Student: The target is a PqqD family protein from Acidobacteriota, possibly just one domain of it: MYEVSTGVRSTRNEDGGIVLDIDHGQMFRLNPVGALILESLAKGSTETEIAKEISRQYSISEEMAAADVREFLGSLEQHKLVRAQQREKVS

The starting binder is a nanobody: EVQLVESGGGLVQAGGSLRLSCVASGILLTISDMAWYRQPPGNERDWVATIFLSIKDYADSVKGRFTVSRDNAKNTLYLQMNSLEPEDTATYYCWDLFAGIWGQGTLVTVSS

Backbone model:
Amino acid sequence: MYEVSTGVRSTRNEDGGIVLDIDHGQMFRLNPVGALILESLAKGSTETEIAKEISRQYSISEEMAAADVREFLGSLEQHKLVRAQQREKVS
Amino acid sequence: EVQLVESGGGLVQAGGSLRLSCVASGILLTISDMAWYRQPPGNERDWVATIFLSIKDYADSVKGRFTVSRDNAKNTLYLQMNSLEPEDTATYYCWDLFAGIWGQGTLVTVSS
């Protein structure tokens, strides 16, 4: 499960979103779907909950929405805007 | 550094087809809302098509004729243009919303 990185802030409106990476001094733009995903994650929604919301709002199957959410979050992780939760993995 | 490079433009007769490519570097295409725009001679830049993950959208003027797609392994965005009309003549640009950058553009000329 992913969480928003500590130094990252975001805002959302009906036209999309802005992501500030404070630690690296960068600003990024997201479309409405991407902004919804990131905002929902920041509010504590699970990937499954986010996929159901996307499926409902954009009239795509839950399976397709889940794949899209997984792919998007993986891309955000590669750009260091989200990270995997480490406290839930005790080894 | 994020860069976008378009290619595939050229001269084509009305009714013909072209496929444009936009190769991205410095960014994963899957993070961004990617779009094609076009600028007809003497006019402003107009939106053509958008792709984000599995979601695609098209301007009414190109629906049924143009298809946007991507190849994640090559980090490349495509625009397949069929049934071309002289009104499709323009410089075509790829746009990356996430980083807020444009490509250099590729000229498409459709002769009557």
């Amino acid at each position: 499960m992913y969480e928003v990185s500590t130094g990252v802030r975001s805002t959302r409106n009906e036209d999309g979103g802005i992501v500030l990476d404070i630690d690296h001094g960068q600003m990024f733009r997201l479309n409405p779907v991407g902004a919804l995903i990131l905002e929902s994650l920041a509010k504590g929604s699970t990937e499954t909950e986010i996929a159901k919301e996307i499926s409902r709002q954009y009239s795509i199957s839950e399976e397709m929405a889940a794949a899209d959410v997984r792919e998007f979050l993986g891309s955000l992780e590669q750009h260091k805007l989200v990270r995997a939760q480490q406290r839930e993995k005790v080894s | 550094e994020v860069q976008l490079v378009e290619s595939g433009g050229g001269l084509v007769q009305a009714g013909g087809s072209l496929r444009l490519s936009c190769v991205a570097s410095g960014i994963l295409l899957t993070i961004s809302d990617m779009a094609w725009y076009r600028q007809p001679p003497g006019n402003e830049r107009d939106w053509v098509a958008t792709i984000f993950l599995s979601i695609k959208d098209y301007a009414d003027s190109v629906k049924g004729r143009f298809t946007v797609s991507r190849d994640n392994a090559k980090n490349t965005l495509y625009l397949q243009m069929n049934s071309l009309e002289p009104e499709d003549t323009a410089t075509y640009y790829c746009w990356d919303l996430f980083a807020g950058i444009w490509g250099q553009g590729t000229l498409v000329t459709v002769s009557s």

With each chain numbered sequentially, where is the site?

Tutor: It spans a target strand from Met27 to Leu30, the adjoining Asn31, and helical residues including Val33, Asp68, Glu71, Phe72, Ser75 and His79. All structures and outcomes here come from computer prediction, not experiment. Each design is compared with the best so far, the working design.

Student: What happens with binder Ile31 to Phe in CDR1, plus Phe98 to Gln in CDR3?

Tutor: The design underperforms in silico. Position 31 trades the target's His79 for Phe28, while Gln98 loses packing on target Leu30 and Leu81 and a backbone hydrogen bond to Arg29. Either substitution could be responsible.

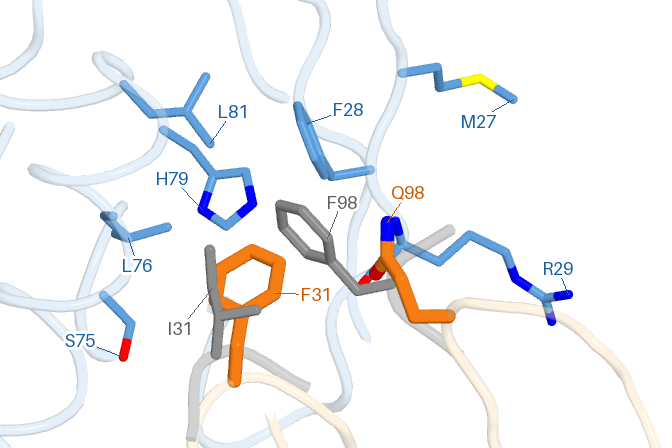
Ile31 to Phe and Phe98 to Gln near target Phe28, Leu76 and Leu81, with old side chains gray, new ones orange and target residues blue. Dashes in these pictures mark polar contacts in a single prediction; the text goes by what most predictions agree on, which may be fewer bonds.

Student: And Leu97 to Val, also in CDR3?

Tutor: It is predicted to be very harmful. Leucine rests against the target's Arg29, Leu30 and Asn31, whereas valine, probably too short, keeps no steady contact.

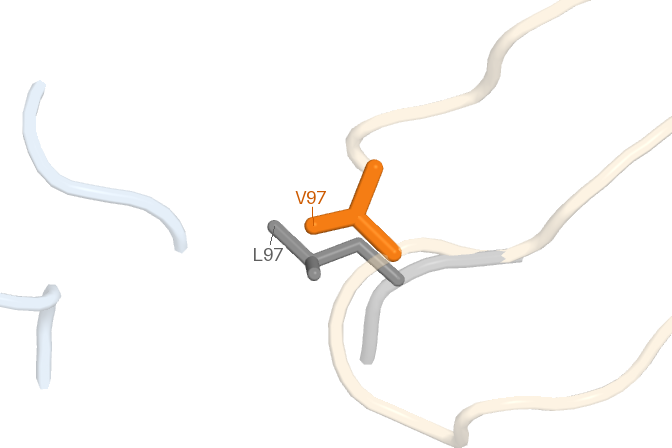
Leu97 to Val, with the old binder laid onto the new pose and no target residue near enough to draw.

Student: How about Ile27 to Leu with Thr30 to Ile, in CDR1?

Tutor: The pair underperforms badly in silico, with no reliable binding arrangement. Ile27 only grazes the target's His79, but Thr30 packs on Glu71 and hydrogen-bonds to Ser75. Losing its hydroxyl may matter, though that change isn't isolated.

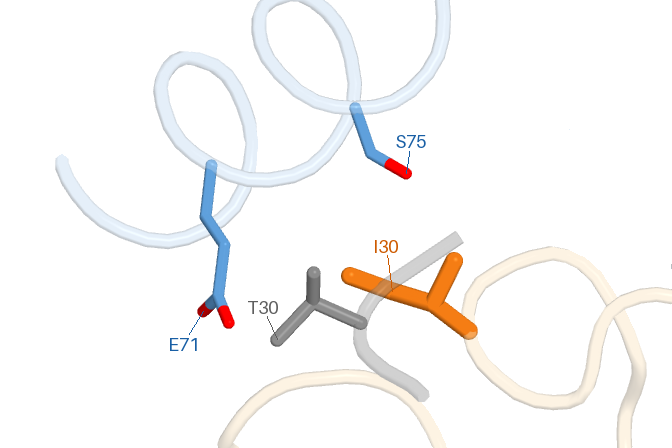
Thr30 to Ile beside target Glu71 and Ser75.

Student: In CDR2, Ser54 to Tyr with Ile55 to Pro?

Tutor: Together they are predicted to be very harmful, leaving the pose uncertain. Ser54 touches the target's Met64 and hydrogen-bonds to Asp68 through side chain and backbone, while Ile55 meets Val33. Tyrosine might crowd that spot, or proline distort the loop.

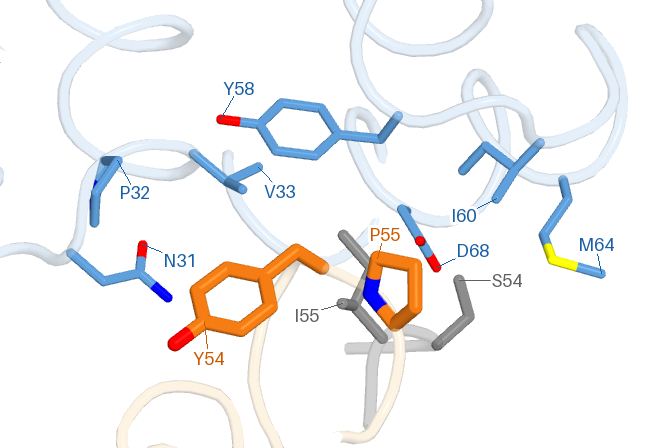
Ser54 to Tyr and Ile55 to Pro, laid onto the earlier pose, near target Val33, Met64 and Asp68.

Student: What does Phe98 to Tyr do?

Tutor: It underperforms by a wide margin in silico, and no trustworthy complex emerges. The original ring lies against the target's Phe28, Leu30 and Leu81, an oily patch that may not accommodate a hydroxyl.

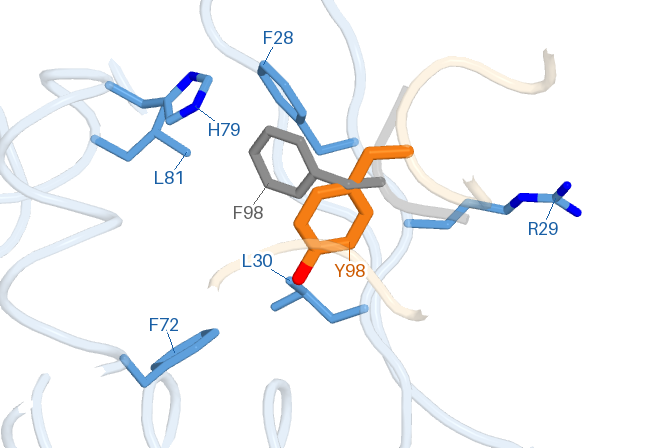
Phe98 to Tyr near target Phe28, Leu30 and Leu81.

Student: And CDR2's Leu53 to Asn?

Tutor: The prediction is very harmful, with the binder's placement unresolved. Leucine packs along the target's Asp68, Glu71 and Phe72. Despite the acids, this surface seems to want a nonpolar partner, plausibly for the ring and the acids' carbon stems.

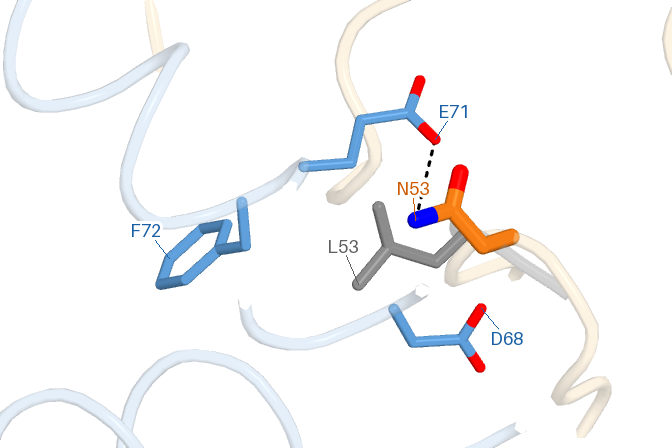
Leu53 to Asn beside target Asp68, Glu71 and Phe72.

Student: What about Phe52 to Trp in CDR2, with Leu97 to Ile?

Tutor: That design underperforms severely in silico and yields no dependable pose. Phe52 sits against the target's Asn31, Val33, Gly34 and Phe72, where tryptophan may be too large. Isoleucine's earlier branching could equally disturb position 97's packing on the strand.

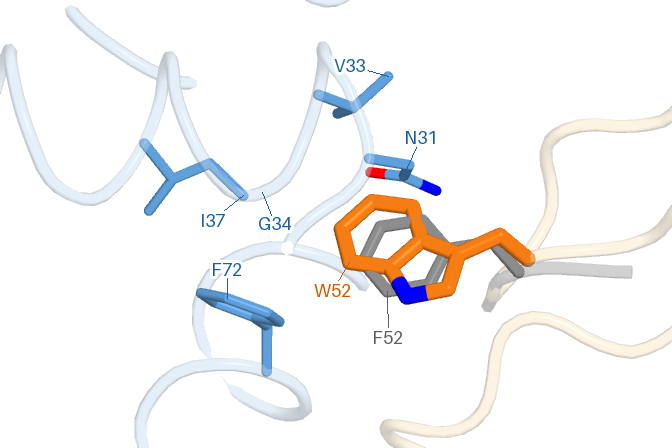
Phe52 to Trp near target Asn31, Val33, Gly34 and Phe72.

Student: How do Leu28 to Ser in CDR1 and Ile55 to Leu fare?

Tutor: They outperform the start in silico, and both enter the working design. Ser28 largely gives up packing on the target's Ser75 and Gln78. Leu55 reaches beyond Val33 to Tyr58 and Ile60, which suggests better hydrophobic burial, though this design cannot divide the credit.

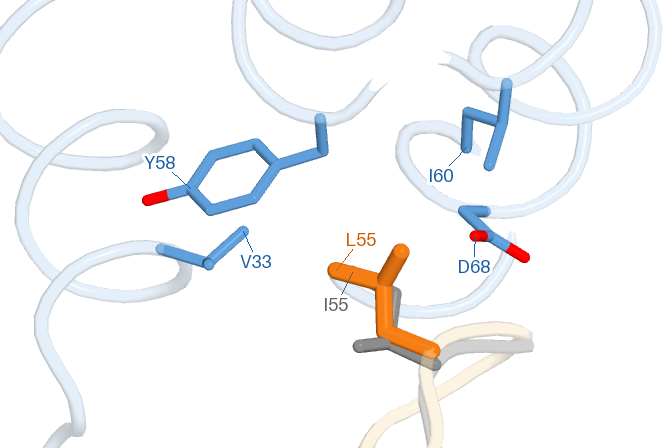
Ile55 to Leu near target Val33, Tyr58 and Ile60.

Student: Then Leu55 to Ile, keeping Ser28?

Tutor: The reversal is predicted to be harmful. Isoleucine touches the target's Val33 and Tyr58 but misses Ile60. So leucine itself contributes, probably through its reach.

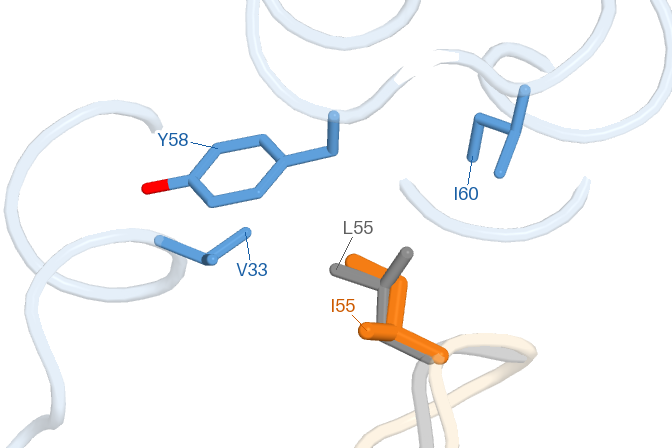
Leu55 to Ile beside target Val33, Tyr58 and Ile60.

Student: And Leu97 to Trp?

Tutor: In silico, it underperforms heavily. Tryptophan keeps the target's Asn31 but loses Arg29 and Leu30. With smaller valine also faring poorly, leucine's particular shape seems to matter.

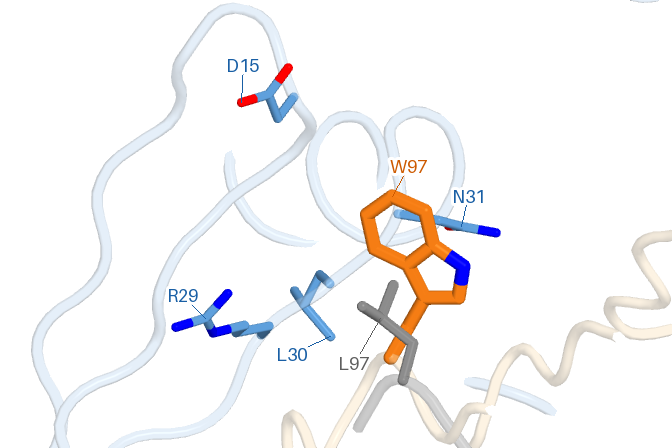
Leu97 to Trp near target Arg29, Leu30 and Asn31.

Student: What comes of Leu55 to Gln?

Tutor: It is predicted to be harmful. Steady contact with the target's Val33, Tyr58 and Ile60 disappears, and binder Phe52 leaves Gly34, although CDR1 gains contact with His79. A polar amide presumably suits this greasy patch poorly.

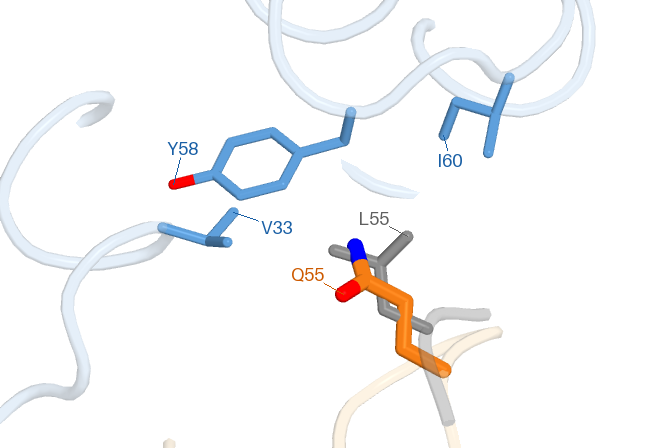
Leu55 to Gln near target Val33, Tyr58 and Ile60.

Student: And binder Asp33 to Glu, in CDR1?

Tutor: This outperforms the working design in silico and is kept. Both acids pack against and hydrogen-bond to the target's Asn31, so the contacts don't explain the gain. The extra length might ease the bond's geometry.

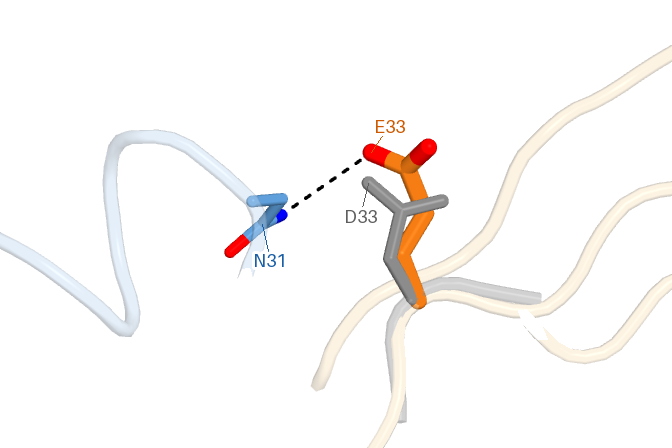
Asp33 to Glu beside target Asn31.

Student: What about CDR3's Ala99 to Arg?

Tutor: It is predicted to be helpful and carries forward. Alanine merely brushes the target's Arg29, while the long arginine reaches His79 with a hydrogen bond. That may outweigh the bond binder Thr30 loses with Ser75.

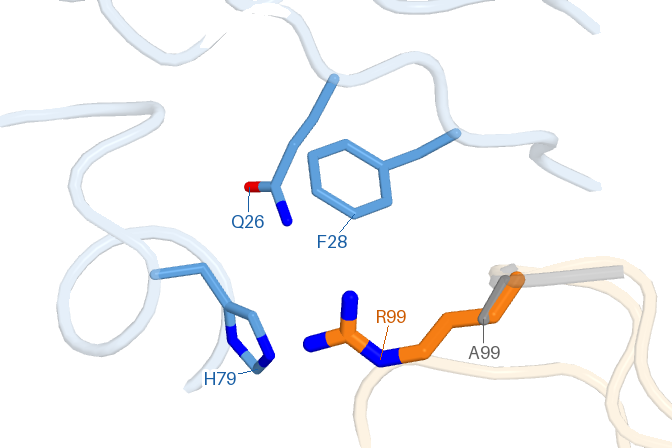
Ala99 to Arg near target Phe28 and His79.

Student: How does Phe98 to Leu do?

Tutor: It underperforms sharply in silico. Leucine retains the target's Phe28 and the backbone bond to Arg29 but loses Leu30 and Leu81, and binder Arg99 releases His79. Being hydrophobic is apparently not enough without the ring's size and shape.

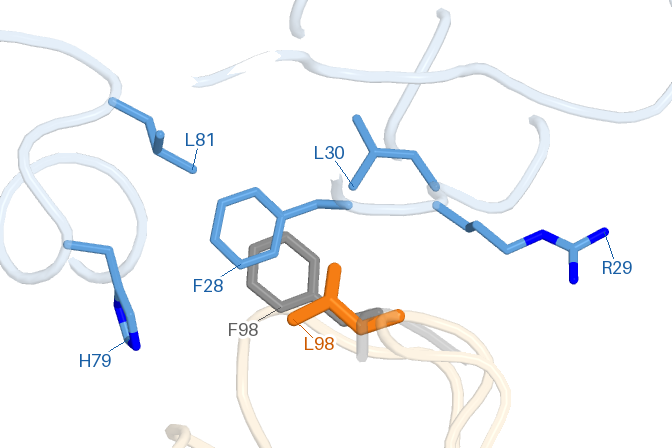
Phe98 to Leu near target Phe28, Leu30 and Leu81.

Student: And Ser28 to Leu with Leu53 to His?

Tutor: The combination is predicted to be very harmful, with no credible pose. Ser28 hardly meets the target's Ser75, and leucine was tolerated there at the start. That casts suspicion on polar histidine replacing Leu53 against Asp68, Glu71 and Phe72, without proving it responsible.

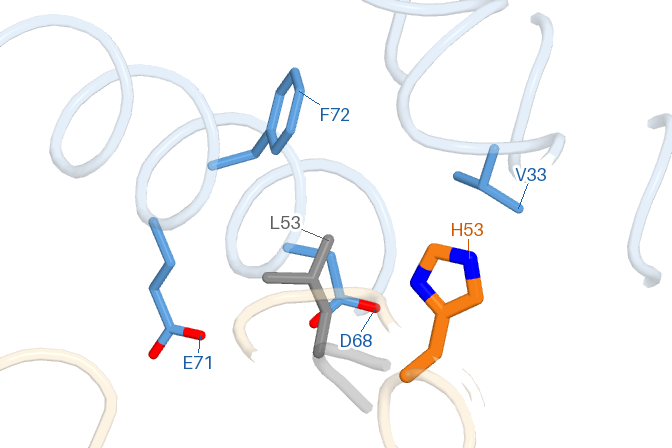
Leu53 to His beside target Asp68, Glu71 and Phe72.

Student: What about Phe98 to Gln alone?

Tutor: It greatly underperforms the working design in silico. Glutamine lies along the target's Arg29, Leu30 and Asn31, losing Phe28, Leu81 and the backbone bond. Binder Leu97 and Arg99 lose contacts too, suggesting the ring holds CDR3 in place.

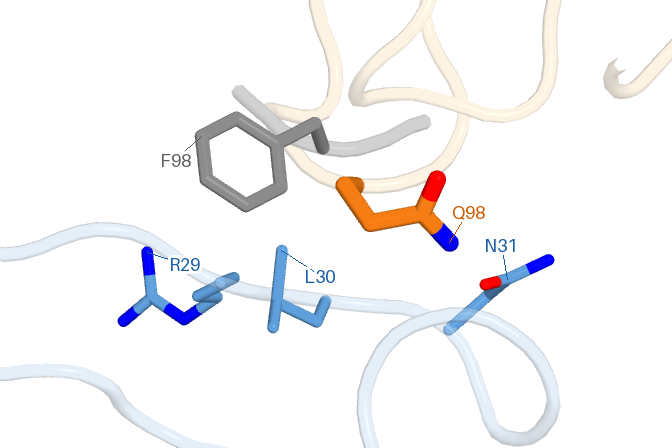
Phe98 to Gln near target Arg29, Leu30 and Asn31, with the old binder laid onto the new pose.

Student: And Ile31 to Lys with Ser54 to His?

Tutor: Predictions mark the pair as very harmful. Lys31 gains the target's Glu71 and a backbone bond to Ser75 but leaves Leu76 and His79, and the binder's framework Arg70 loses its salt bridge to Glu71. His54 preserves the Asp68 bonds, so the charged lysine looks likelier to be at fault, though it isn't isolated.

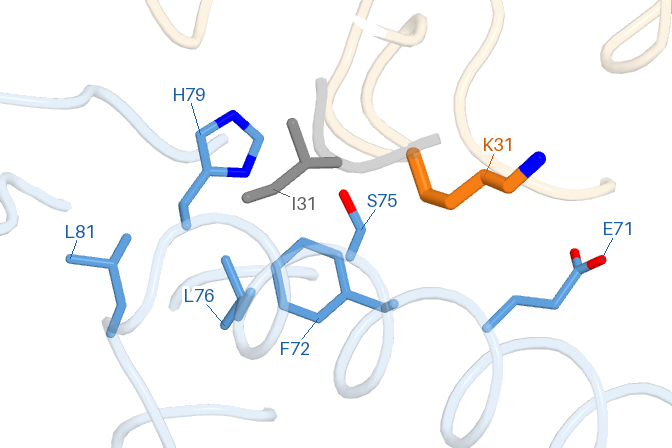
Ile31 to Lys near target Glu71, Ser75, Leu76 and His79.

Student: What happens with Thr30 to Ser and Leu55 to Phe?

Tutor: They outperform the working design in silico, and both are kept. Ser30 still hydrogen-bonds to the target's Glu71 but stops packing on Ser75. Phe55 meets Val33, Tyr58 and Ile60 as leucine does, perhaps covering them more fully. The backbones of binder Ser28 and Ile31 gain bonds to His79 and Ser75 respectively, while Arg99 loses its His79 bond. Neither substitution can claim the gain alone.

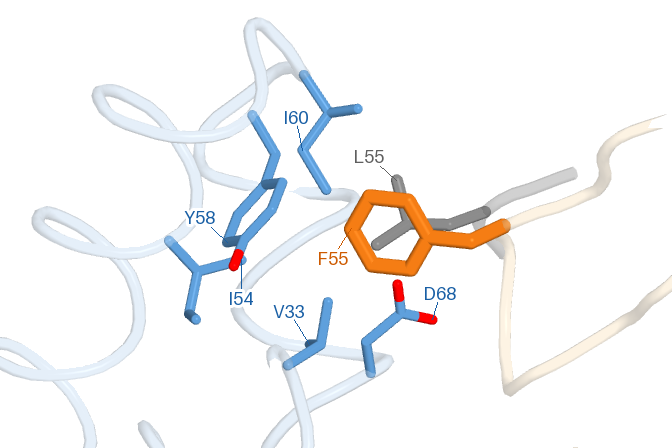
Leu55 to Phe near target Val33, Tyr58 and Ile60.

Student: Which design is best overall?

Tutor: That last one, which far outperforms the start in silico. It carries Leu28 to Ser, Thr30 to Ser, Asp33 to Glu, Ile55 to Phe and Ala99 to Arg: EVQLVESGGGLVQAGGSLRLSCVASGISLSISEMAWYRQPPGNERDWVATIFLSFKDYADSVKGRFTVSRDNAKNTLYLQMNSLEPEDTATYYCWDLFRGIWGQGTLVTVSS

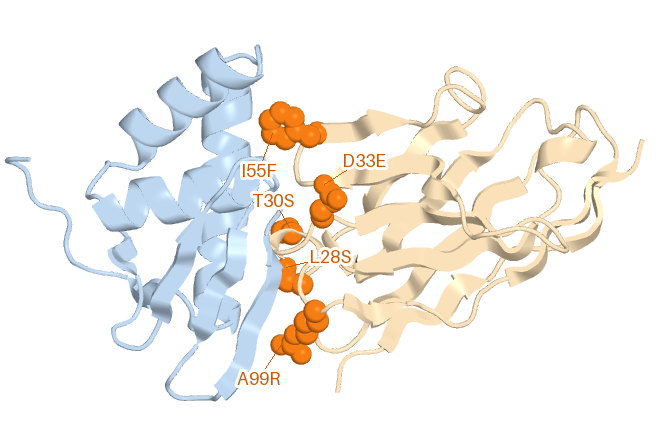
The final complex, with the target pale blue, the binder pale orange and side chains that differ from the start as orange spheres.

Student: So what does this target want from a binder?

Tutor: The predictions favor closely fitted hydrophobic side chains: binder Phe98 on the target's Phe28, Leu30 and Leu81, Leu97 along the strand, Leu53 against Phe72, and leucine or phenylalanine at 55, reaching Ile60. Binder Phe52 and Ile31 look worth keeping, though they change only in paired substitutions.

Around these, the predictions favor polar partners: binder Glu33 for the target's Asn31, Ser54 for Asp68, and Ser30 with framework Arg70 and Asn72 for Glu71. Arginine is preferred to alanine at 99, where it ends up against the target's Phe28. Avoid polar side chains at binder positions 53, 55 and 98, resizing Leu97, and even conservative replacements for Phe98.